The target is a BrnT family toxin from Spartobacteria.

Target sequence: MKFEWDGSKESGNLLKHGVDFSSVPDAFGDPRRIFIRYPGMTAQETRWQLVGFDGNGILTVRFTLRRGWVRVIGAGYWRKQKQIYEKENQLHG

Starting antibody Fv, numbered sequentially along each chain: VH: QVQLVQSGAEVKKPGSSVKVSCKASGGTLSNYIISWVRQAPGQGLEWMGGITPYSGTANYAQKFQGRVTITADESTSTAYMELSSLRSEDTAVYYCAREHEYIPRGSDIWGQGTMVTVSS VL: DIQMTQSPSTLSASVGDRVTITCRASRDIFPFLAWYQQKPGKAPKLLIYLASNLQSGVPSRFSGSGSGTEFTLTISSLQPDDFATYYCQQDDDASIRTFGGGTKVEIK

Predicted structure:
């Protein structure tokens, strides 16, 4: 699986959320990972969230698919997505 | 625990219609798609279509377009599949199943199946 | 509609064998693939979703792999309970689902 991102998006994400994109591949490798189809966008473009454990925590990754590549848009450790991850995996947290 | 409970077996004549119900008990249909899958004797699984009960939007496999109507009543947590112009090759077990509307994780809960026999 | 092609259609095996079943999609479906087990007279049971995620309560001898167009289900050491028919299903399309033709695993 191949990943790409804009360096300015990563820098902005670090400023806003305290998270760079270096652990994104680890979250995608989580055997308990989930994907969430992002509603309300145009029919031409599907946006996704990946929620997976990256070694430090349950990371949420916002991405789109582009020519077979994962294009990372944003990332963070967010409580709502962590709760969805735990519910879908039947974990007590 | 959520269960999907289907209506009972039916015997139908060629040219008639059948309507099978699928009721969710112990839970809601919010954030789920209800799919209909059939299996003729000795044959594989065949996806017919599905509905998002919240929006009422139904989608059909190309093979069944025009003969199948899938509906839902969110207030009773019940989905329905109606197959018209029945033929002998429509003899099958008909299953309903649920899957999450936005989280691709397969169909984790299935109805018990409804046998529909089409004979003269 | 996306076509899903399973192979083999029938497989004879003994208890303890390693069993591999293949599923091919007519287009790239990323990892959006599920595997089901079905025994005669019963509804299908979900085994694996997202190509490799093991469903709760499924024995660890079951595993899945693949992405894009080619996917495999592996049973590392076949048990008596595993004689059944297995189906793949794509769920990449937001609206339409497609099953493979099935693979019947029979006792040798």
């Amino acid at each position: 699986m191949k990943f790409e991102w804009d360096g300015s998006k990563e820098s902005g994400n670090l400023l806003k959320h305290g998270v760079d994109f270096s652990s994104v591949p680890d979250a995608f490798g989580d055997p308990r990972r989930i994907f969430i189809r992002y509603p309300g966008m145009t029919a031409q473009e599907t946006r996704w969230q990946l929620v997976g454990f990256d070694g430090n925590g349950i990371l949420t990754v916002r991405f789109t698919l582009r020519r077979g590549w994962v294009r990372v848009i944003g990332a963070g450790y967010w409580r709502k997505q962590k709760q969805i991850y735990e519910k879908e995996n039947q974990l007590h947290g | 625990q959520v269960q999907l409970v289907q209506s009972g077996a039916e015997v139908k004549k060629p040219g008639s219609s059948v309507k099978v119900s699928c009721k969710a008990s112990g839970g809601t249909l919010s954030n789920y798609i209800i799919s209909w899958v059939r299996q003729a004797p000795g044959q594989g699984l065949e996806w017919m279509g599905g509905i998002t009960p919240y929006s009422g939007t139904a989608n059909y496999a190309q093979k069944f377009q025009g003969r199948v109507t899938i509906t839902a009543d969110e207030s009773t947590s019940t989905a329905y599949m109606e197959l018209s112009s029945l033929r002998s090759e429509d003899t099958a077990v008909y299953y309903c199943a649920r899957e999450h509307e936005y989280i691709p994780r397969g169909s984790d809960i299935w109805g018990q199946g409804t046998m529909v026999t089409v004979s003269s | 509609d996306i076509q899903m092609t399973q192979s083999p259609s029938t497989l004879s095996a003994s208890v303890g064998d390693r069993v591999t079943i293949t599923c091919r999609a007519s287009r790239d479906i990323f990892p959006f693939l599920a595997w089901y087990q079905q025994k005669p007279g019963k509804a299908p049971k979900l085994l694996i979703y997202l190509a490799s995620n093991l469903q709760s309560g499924v024995p660890s001898r079951f595993s899945g792999s693949g992405s894009g167009t080619e996917f495999t289900l592996t049973i590392s050491s076949l048990q008596p309970d595993d004689f059944a028919t297995y189906y793949c299903q794509q769920d990449d399309d937001a609206s339409i689902r497609t099953f493979g033709g099935g693979t019947k695993v029979e006792i040798k």

Nothing here is measured in a lab: every structure is modelled, and every effect is judged from a computed interface.

In CDR-L2, VL Leu50 rests on target Phe35, and both its backbone and VL Ser52 hydrogen-bond to target Arg33. What does VL p.Leu50Glu + p.Ser52Asp do?

Prediction: Relative to the starting design, predicted affinity falls. The pose shifts, VL Glu50 only grazes target Phe35, VL Asp52 finds no lasting partner, and VL Asn53 loses its bonds to target Arg33. The acids form no salt bridge with that arginine, and probably make poor cover for an aromatic ring. The starting design stays the baseline.

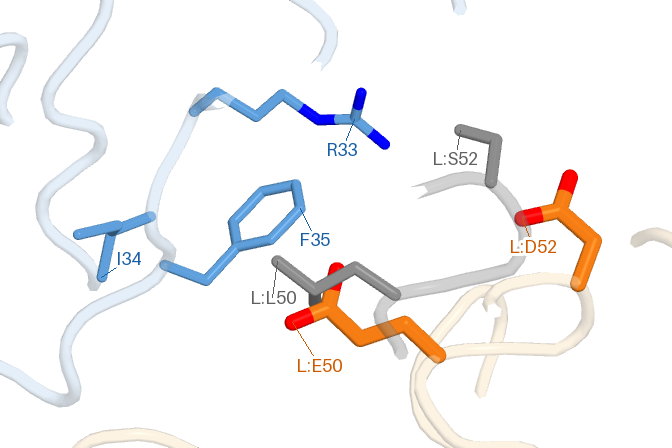
VL p.Leu50Glu + p.Ser52Asp near target Arg33 and Phe35, with old side chains gray, new ones orange and target residues blue. Here and below, any dashes link polar atoms that lie close in one sampled model; only those that persist from model to model count as bonds in the text.

VL Phe32 in CDR-L1 lies against target Phe35 and Trp48, while VL Ala94 in CDR-L3 meets target Arg37. How does VL p.Phe32Met + p.Ala94Gln fare?

Prediction: This mutant is predicted to diminish binding and is dropped. VL Met32 reaches the same rings, but VL Gln94 hardly meets target Arg37, and some CDR-L2 bonds to target Arg33 disappear. Flexible methionine may fit the rings less well, though either swap could be responsible.

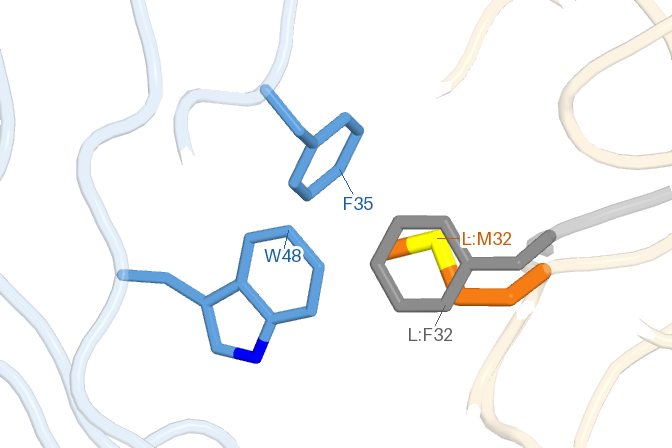
VL p.Phe32Met beside target Phe35 and Trp48.

VH Pro104 in CDR-H3 also contacts target Phe35 and Trp48, and VL Asn53 hydrogen-bonds to target Pro31 and Arg33. What follows from VH p.Pro104Val + VL p.Asn53Thr?

Prediction: Predicted binding is improved, and this mutant becomes the baseline. VH Val104 keeps the packing and adds a backbone-to-backbone hydrogen bond with target Phe35, while VL Thr53 retains a bond to target Arg33. Unlike proline, valine has an amide hydrogen to offer the target's strand, a plausible but unisolated source of the gain.

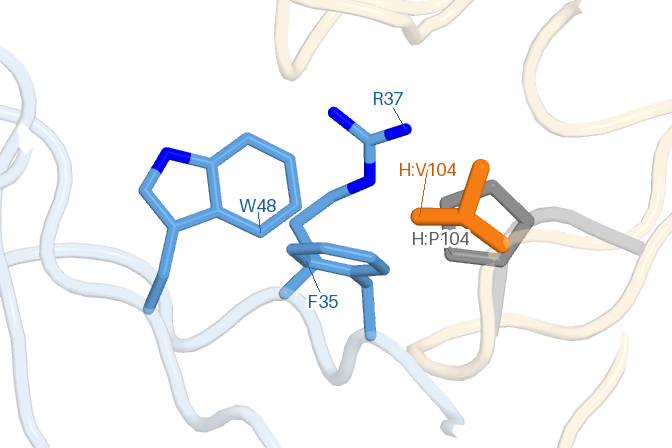
VH p.Pro104Val with target Phe35, Arg37 and Trp48.

VL Phe30 in CDR-L1 spans target Met1, Phe35, Leu65 and Val70, and VL Thr53 bonds to target Arg33. What about VL p.Phe30Leu + p.Thr53Gln?

Prediction: Predicted affinity falls sharply, so the baseline stands. VL Leu30 reaches only target Leu65 and Gly68, and VL Gln53 loses the hydrogen bond. Leucine may be too small for this broad hydrophobic patch, but the two losses cannot be separated.

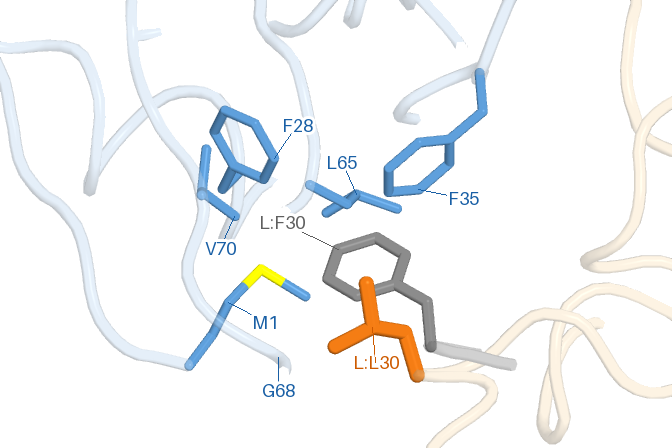
VL p.Phe30Leu among target Met1, Phe35, Leu65, Gly68 and Val70.

VH Arg105 in CDR-H3 forms a salt bridge with Glu88 on a target helix, and VL Leu50 covers target Phe35. What happens with VH p.Arg105Tyr + VL p.Leu50Glu?

Prediction: The pair is predicted to diminish binding greatly and is discarded. The modelled pose is too uncertain to read contacts from. Removing a charge pair and putting an acid against a hydrophobic surface could each contribute.

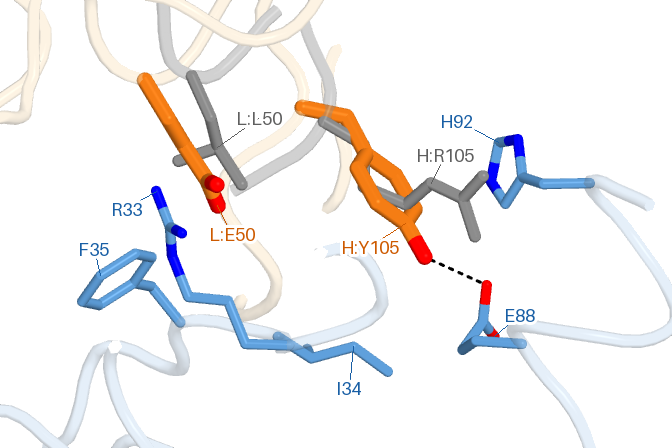
VL p.Leu50Glu and VH p.Arg105Tyr with target Phe35 and Glu88.

VH Glu101 in CDR-H3 and VL Ala94 only skim target Arg37 in the baseline, while VL Leu50 sits on target Phe35. How does VH p.Glu101Ser + VL p.Leu50Phe + VL p.Ala94Ile compare?

Prediction: Predicted binding is much reduced, and none of the swaps is kept. VL Phe50 contacts target Arg33 as well as Phe35, and the other new residues remain marginal. These contacts do not explain the drop.

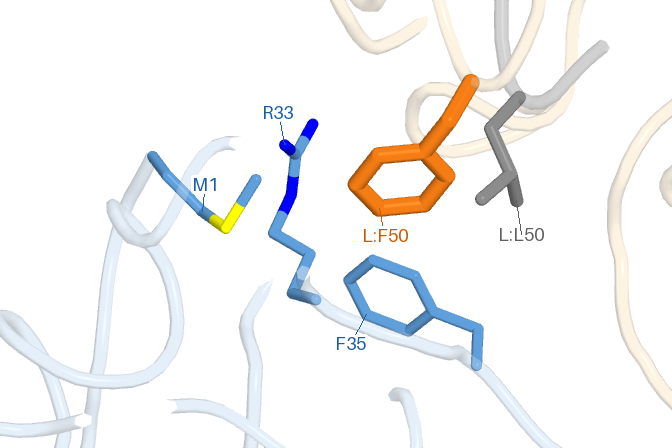
VL p.Leu50Phe next to target Arg33 and Phe35.

VL Asp92 in CDR-L3 hydrogen-bonds to target Arg37 through its backbone. What is the effect of VL p.Asp92Phe?

Prediction: Predicted affinity rises, making this the new baseline. The backbone bond survives and the ring settles against target Leu65, while VL Phe30 shifts from target Phe35 and Val70 toward Gly68. Since the bond does not need the acid, a hydrophobic side chain probably makes better use of this spot.

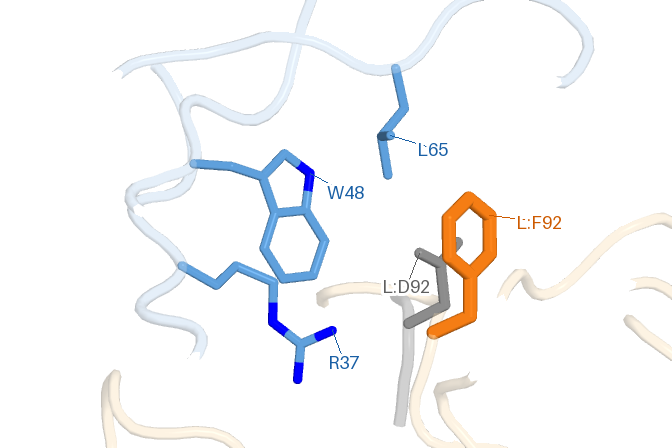
VL p.Asp92Phe with target Arg37, Trp48 and Leu65.

VH Val104 pairs with the backbone of target Phe35 and nestles among target Phe35, Arg37 and Trp48. What does VH p.Val104Tyr bring?

Prediction: A large fall in predicted affinity leaves the baseline in place. Tyrosine keeps those contacts and even hydrogen-bonds to target Arg37, but the backbones of VL Asp91 and Phe92 lose their bonds to that arginine. The bulky ring likely disturbs how CDR-L3 holds it.

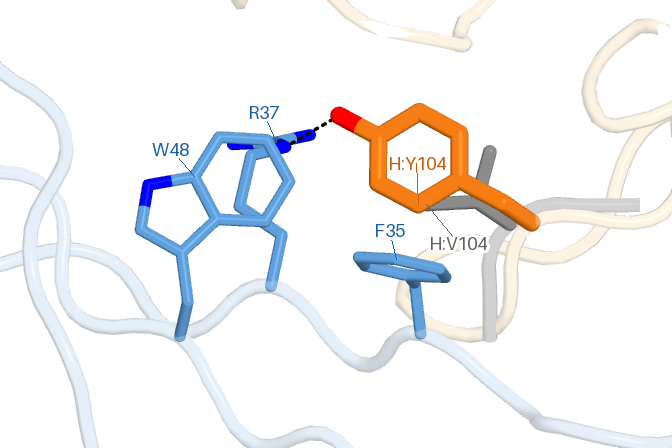
VH p.Val104Tyr among target Phe35, Arg37 and Trp48.

VH Tyr102 in CDR-H3 touches target Ile36 and Tyr38 and pairs with the backbone of target Arg37. VL Pro31 meets target Met1 and Phe35, and VL Arg97 puts a like charge near target Arg37. What comes of VH p.Tyr102Leu + VL p.Pro31Ile + VL p.Arg97Tyr?

Prediction: Together they are predicted to boost binding, and all enter the baseline. VH Leu102 keeps the backbone bond and leans on target Pro39, VL Ile31 contacts target Phe35, and VL Phe30 regains target Phe35 and Val70. VL Tyr97 only brushes target Arg37, which now forms a salt bridge with VL Asp91. Relief of charge repulsion may help, but no swap can take sole credit.

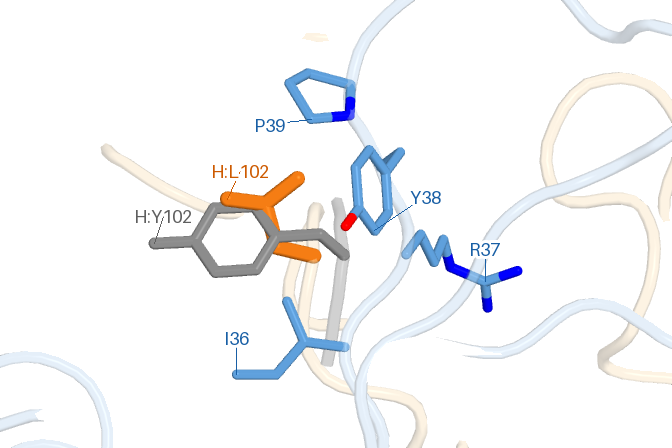
VH p.Tyr102Leu alongside target Ile36, Arg37, Tyr38 and Pro39.

VH Leu102 has that backbone bond to target Arg37 and a side-chain contact with target Pro39. How does VH p.Leu102Glu behave?

Prediction: Predicted binding is essentially unchanged, and the baseline keeps leucine. The backbone bond persists, and VH Tyr54 takes over the contact with target Pro39. The main chain seems to matter more here than the side chain.

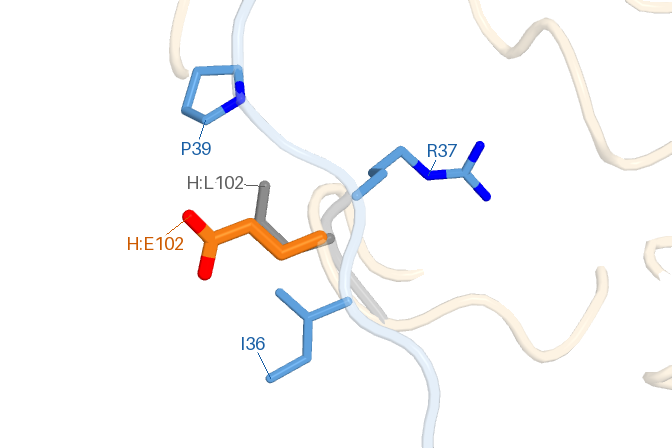
VH p.Leu102Glu near target Arg37 and Pro39.

VL Tyr49 is a framework residue with no lasting target contact. What does VL p.Tyr49Arg do?

Prediction: Predicted affinity holds about level, and the swap is not adopted. Arginine finds no partner either, which probably explains the indifference.

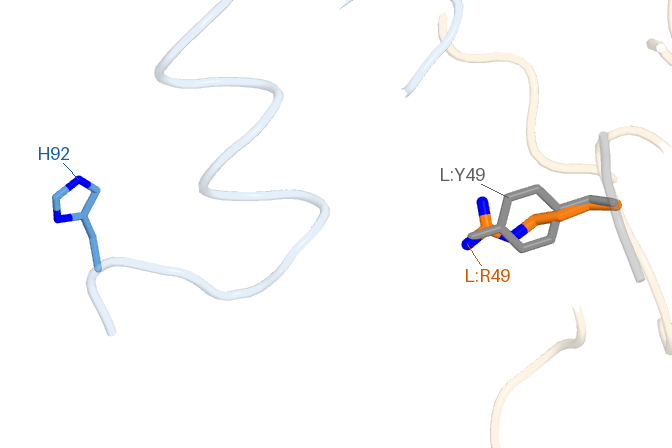
VL p.Tyr49Arg with target His92.

VH Leu102 engages target Arg37 and Pro39, VH Ile103 lies along target Glu88, and VL Asp28 in CDR-L1 grazes target Gly68. What about VH p.Leu102Pro + VH p.Ile103Pro + VL p.Asp28Ile?

Prediction: This mutant is predicted to diminish binding severely and is set aside. VH Pro102 touches target Ile36 and Ile84, VH Pro103 meets target Ile34 and Glu88, and VL Ile28 reaches target Gly68. However, VH Pro102 loses the backbone bond to target Arg37, whose salt bridge moves from VL Asp91 to VH Glu101. Adjacent prolines, rigid and lacking amide hydrogens, likely spoil the loop's pairing with the strand.

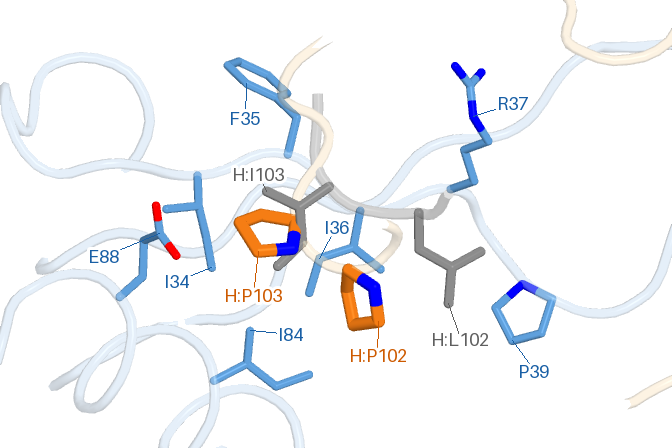
VH p.Leu102Pro + p.Ile103Pro with target Ile34, Ile36, Arg37, Ile84 and Glu88.

VH Ile34 in CDR-H1 makes no persistent contact with the target. How does VH p.Ile34Val compare?

Prediction: The baseline stays, as predicted binding is about the same. Valine is a conservative replacement and also sits away from the target.

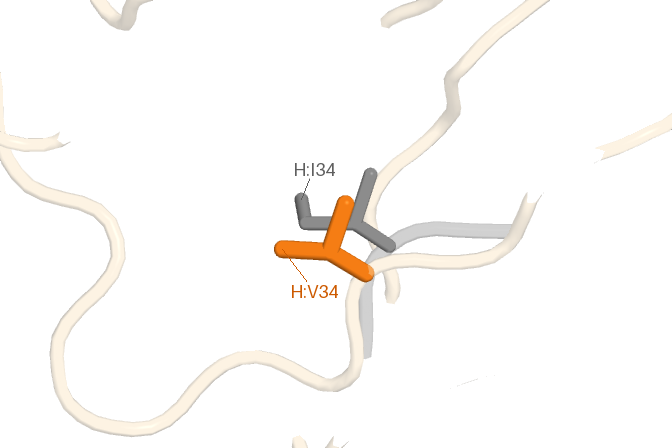
VH p.Ile34Val, with no target residue near enough to draw.

VH Ile103 rests against target Glu88, VL Leu50 against target Phe35, and VL Asp93 in CDR-L3 just brushes target Thr42. What results from VH p.Ile103Ser + VL p.Leu50Asp + VL p.Asp93Gly?

Prediction: Predicted affinity falls steeply, and the mutant is dropped. VH Ser103 gains hydrogen bonds to target Arg37 and Glu88, but VL Asp50 scarcely reaches target Phe35 and VL Gly93 loses touch. VL Asp91, Phe92 and Ala94 each lose a contact with target Arg37. Lost hydrophobic cover and a looser CDR-L3 may outweigh the new bonds.

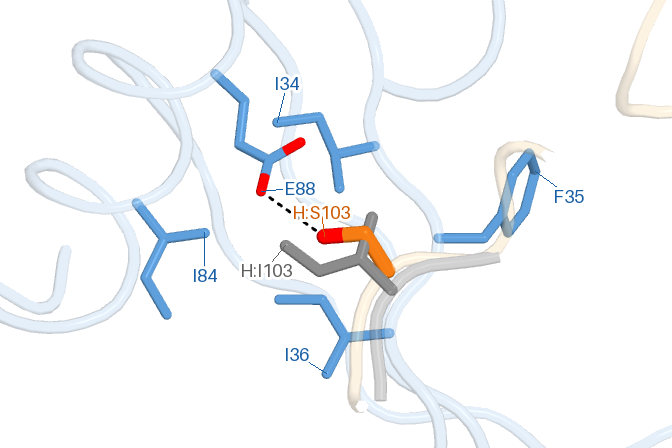
VH p.Ile103Ser near target Ile36, Ile84 and Glu88.

VH Ser30 and Ile34 in CDR-H1 stay clear of the target, while VL Thr53 bonds to target Arg33. What is the effect of VH p.Ser30Thr + VH p.Ile34Val + VL p.Thr53Arg?

Prediction: Predicted binding is effectively unchanged, so the baseline holds. The VH swaps add no contacts. VL Arg53 lies against target Arg32 and hydrogen-bonds to target Asn89 and the backbone of target Arg32 and Arg33. The cost of ordering a long, positive side chain beside other arginines may offset these bonds.

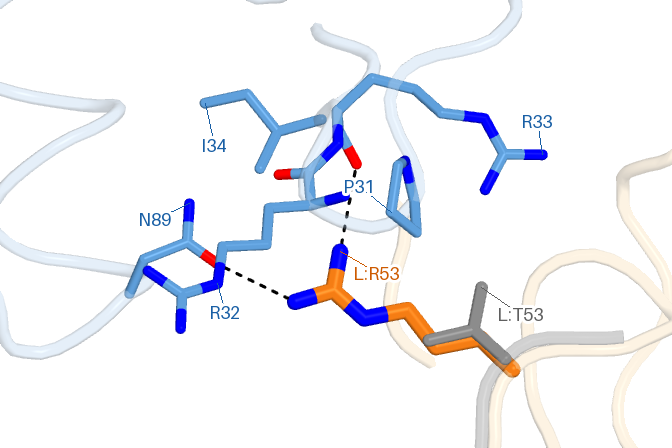
VL p.Thr53Arg with target Arg32, Arg33 and Asn89.

VL Thr53 bonds to target Arg33, and VL Tyr97 skims target Arg37. What happens when VL p.Thr53Asn + p.Tyr97Arg restores their starting residues?

Prediction: Predicted affinity hardly moves, and the baseline is retained. VL Asn53 bonds to target Pro31 and Arg33. VL Arg97 again brings like charge near target Arg37, which loses the VL Asp91 salt bridge and VL Ala94 contact. Either the swaps offset each other, or the earlier gains owe more to the swaps that accompanied VL Thr53 and Tyr97.

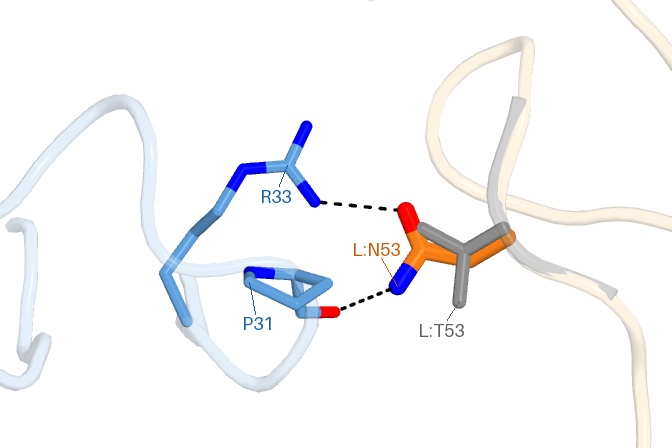
VL p.Thr53Asn beside target Pro31 and Arg33.

The best design overall carries VH p.Tyr102Leu + p.Pro104Val and VL p.Pro31Ile + p.Asn53Thr + p.Asp92Phe + p.Arg97Tyr. Its modelled interface is confident, and its predicted binding is greatly improved over the start.

Final sequence: VH: QVQLVQSGAEVKKPGSSVKVSCKASGGTLSNYIISWVRQAPGQGLEWMGGITPYSGTANYAQKFQGRVTITADESTSTAYMELSSLRSEDTAVYYCAREHELIVRGSDIWGQGTMVTVSS VL: DIQMTQSPSTLSASVGDRVTITCRASRDIFIFLAWYQQKPGKAPKLLIYLASTLQSGVPSRFSGSGSGTEFTLTISSLQPDDFATYYCQQDFDASIYTFGGGTKVEIK

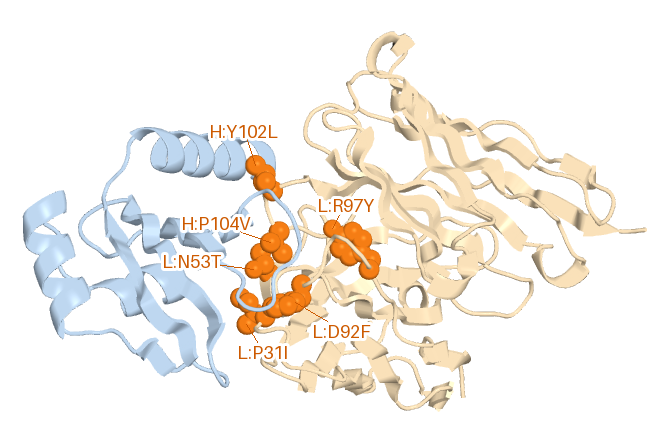
The final complex, with the target pale blue, the binder pale orange and side chains that differ from the start as orange spheres.

What does this target want from a binder? The predictions favor backbone pairing with the strand that carries target Phe35 and Arg37, supplied by VH positions 102 and 104. The first accepts leucine or glutamate, while the second suits a compact valine. They also favor hydrophobic cover over target Phe35, Trp48 and the patch around Leu65, with phenylalanines at VL 30, 32 and 92, isoleucine at VL 31 and leucine at VL 50.

In the final model, target Arg37 is held by salt bridges from VH Glu99 and VL Asp91 and by CDR-L3 backbone bonds. VH Ile103 and Arg105 meet the helix at target Glu88 and His92, and are best kept. At VL 53, threonine, asparagine and arginine all appear workable, each bonding to target Arg33.

The predictions argue against a bulky ring at VH 104. Less directly, since these came with other swaps, they disfavor prolines at VH 102 and 103, acids or phenylalanine at VL 50, and giving up the rings at VL 30 and 32. Extra contacts appear to be a poor trade when they disturb the hold on target Phe35 or Arg37.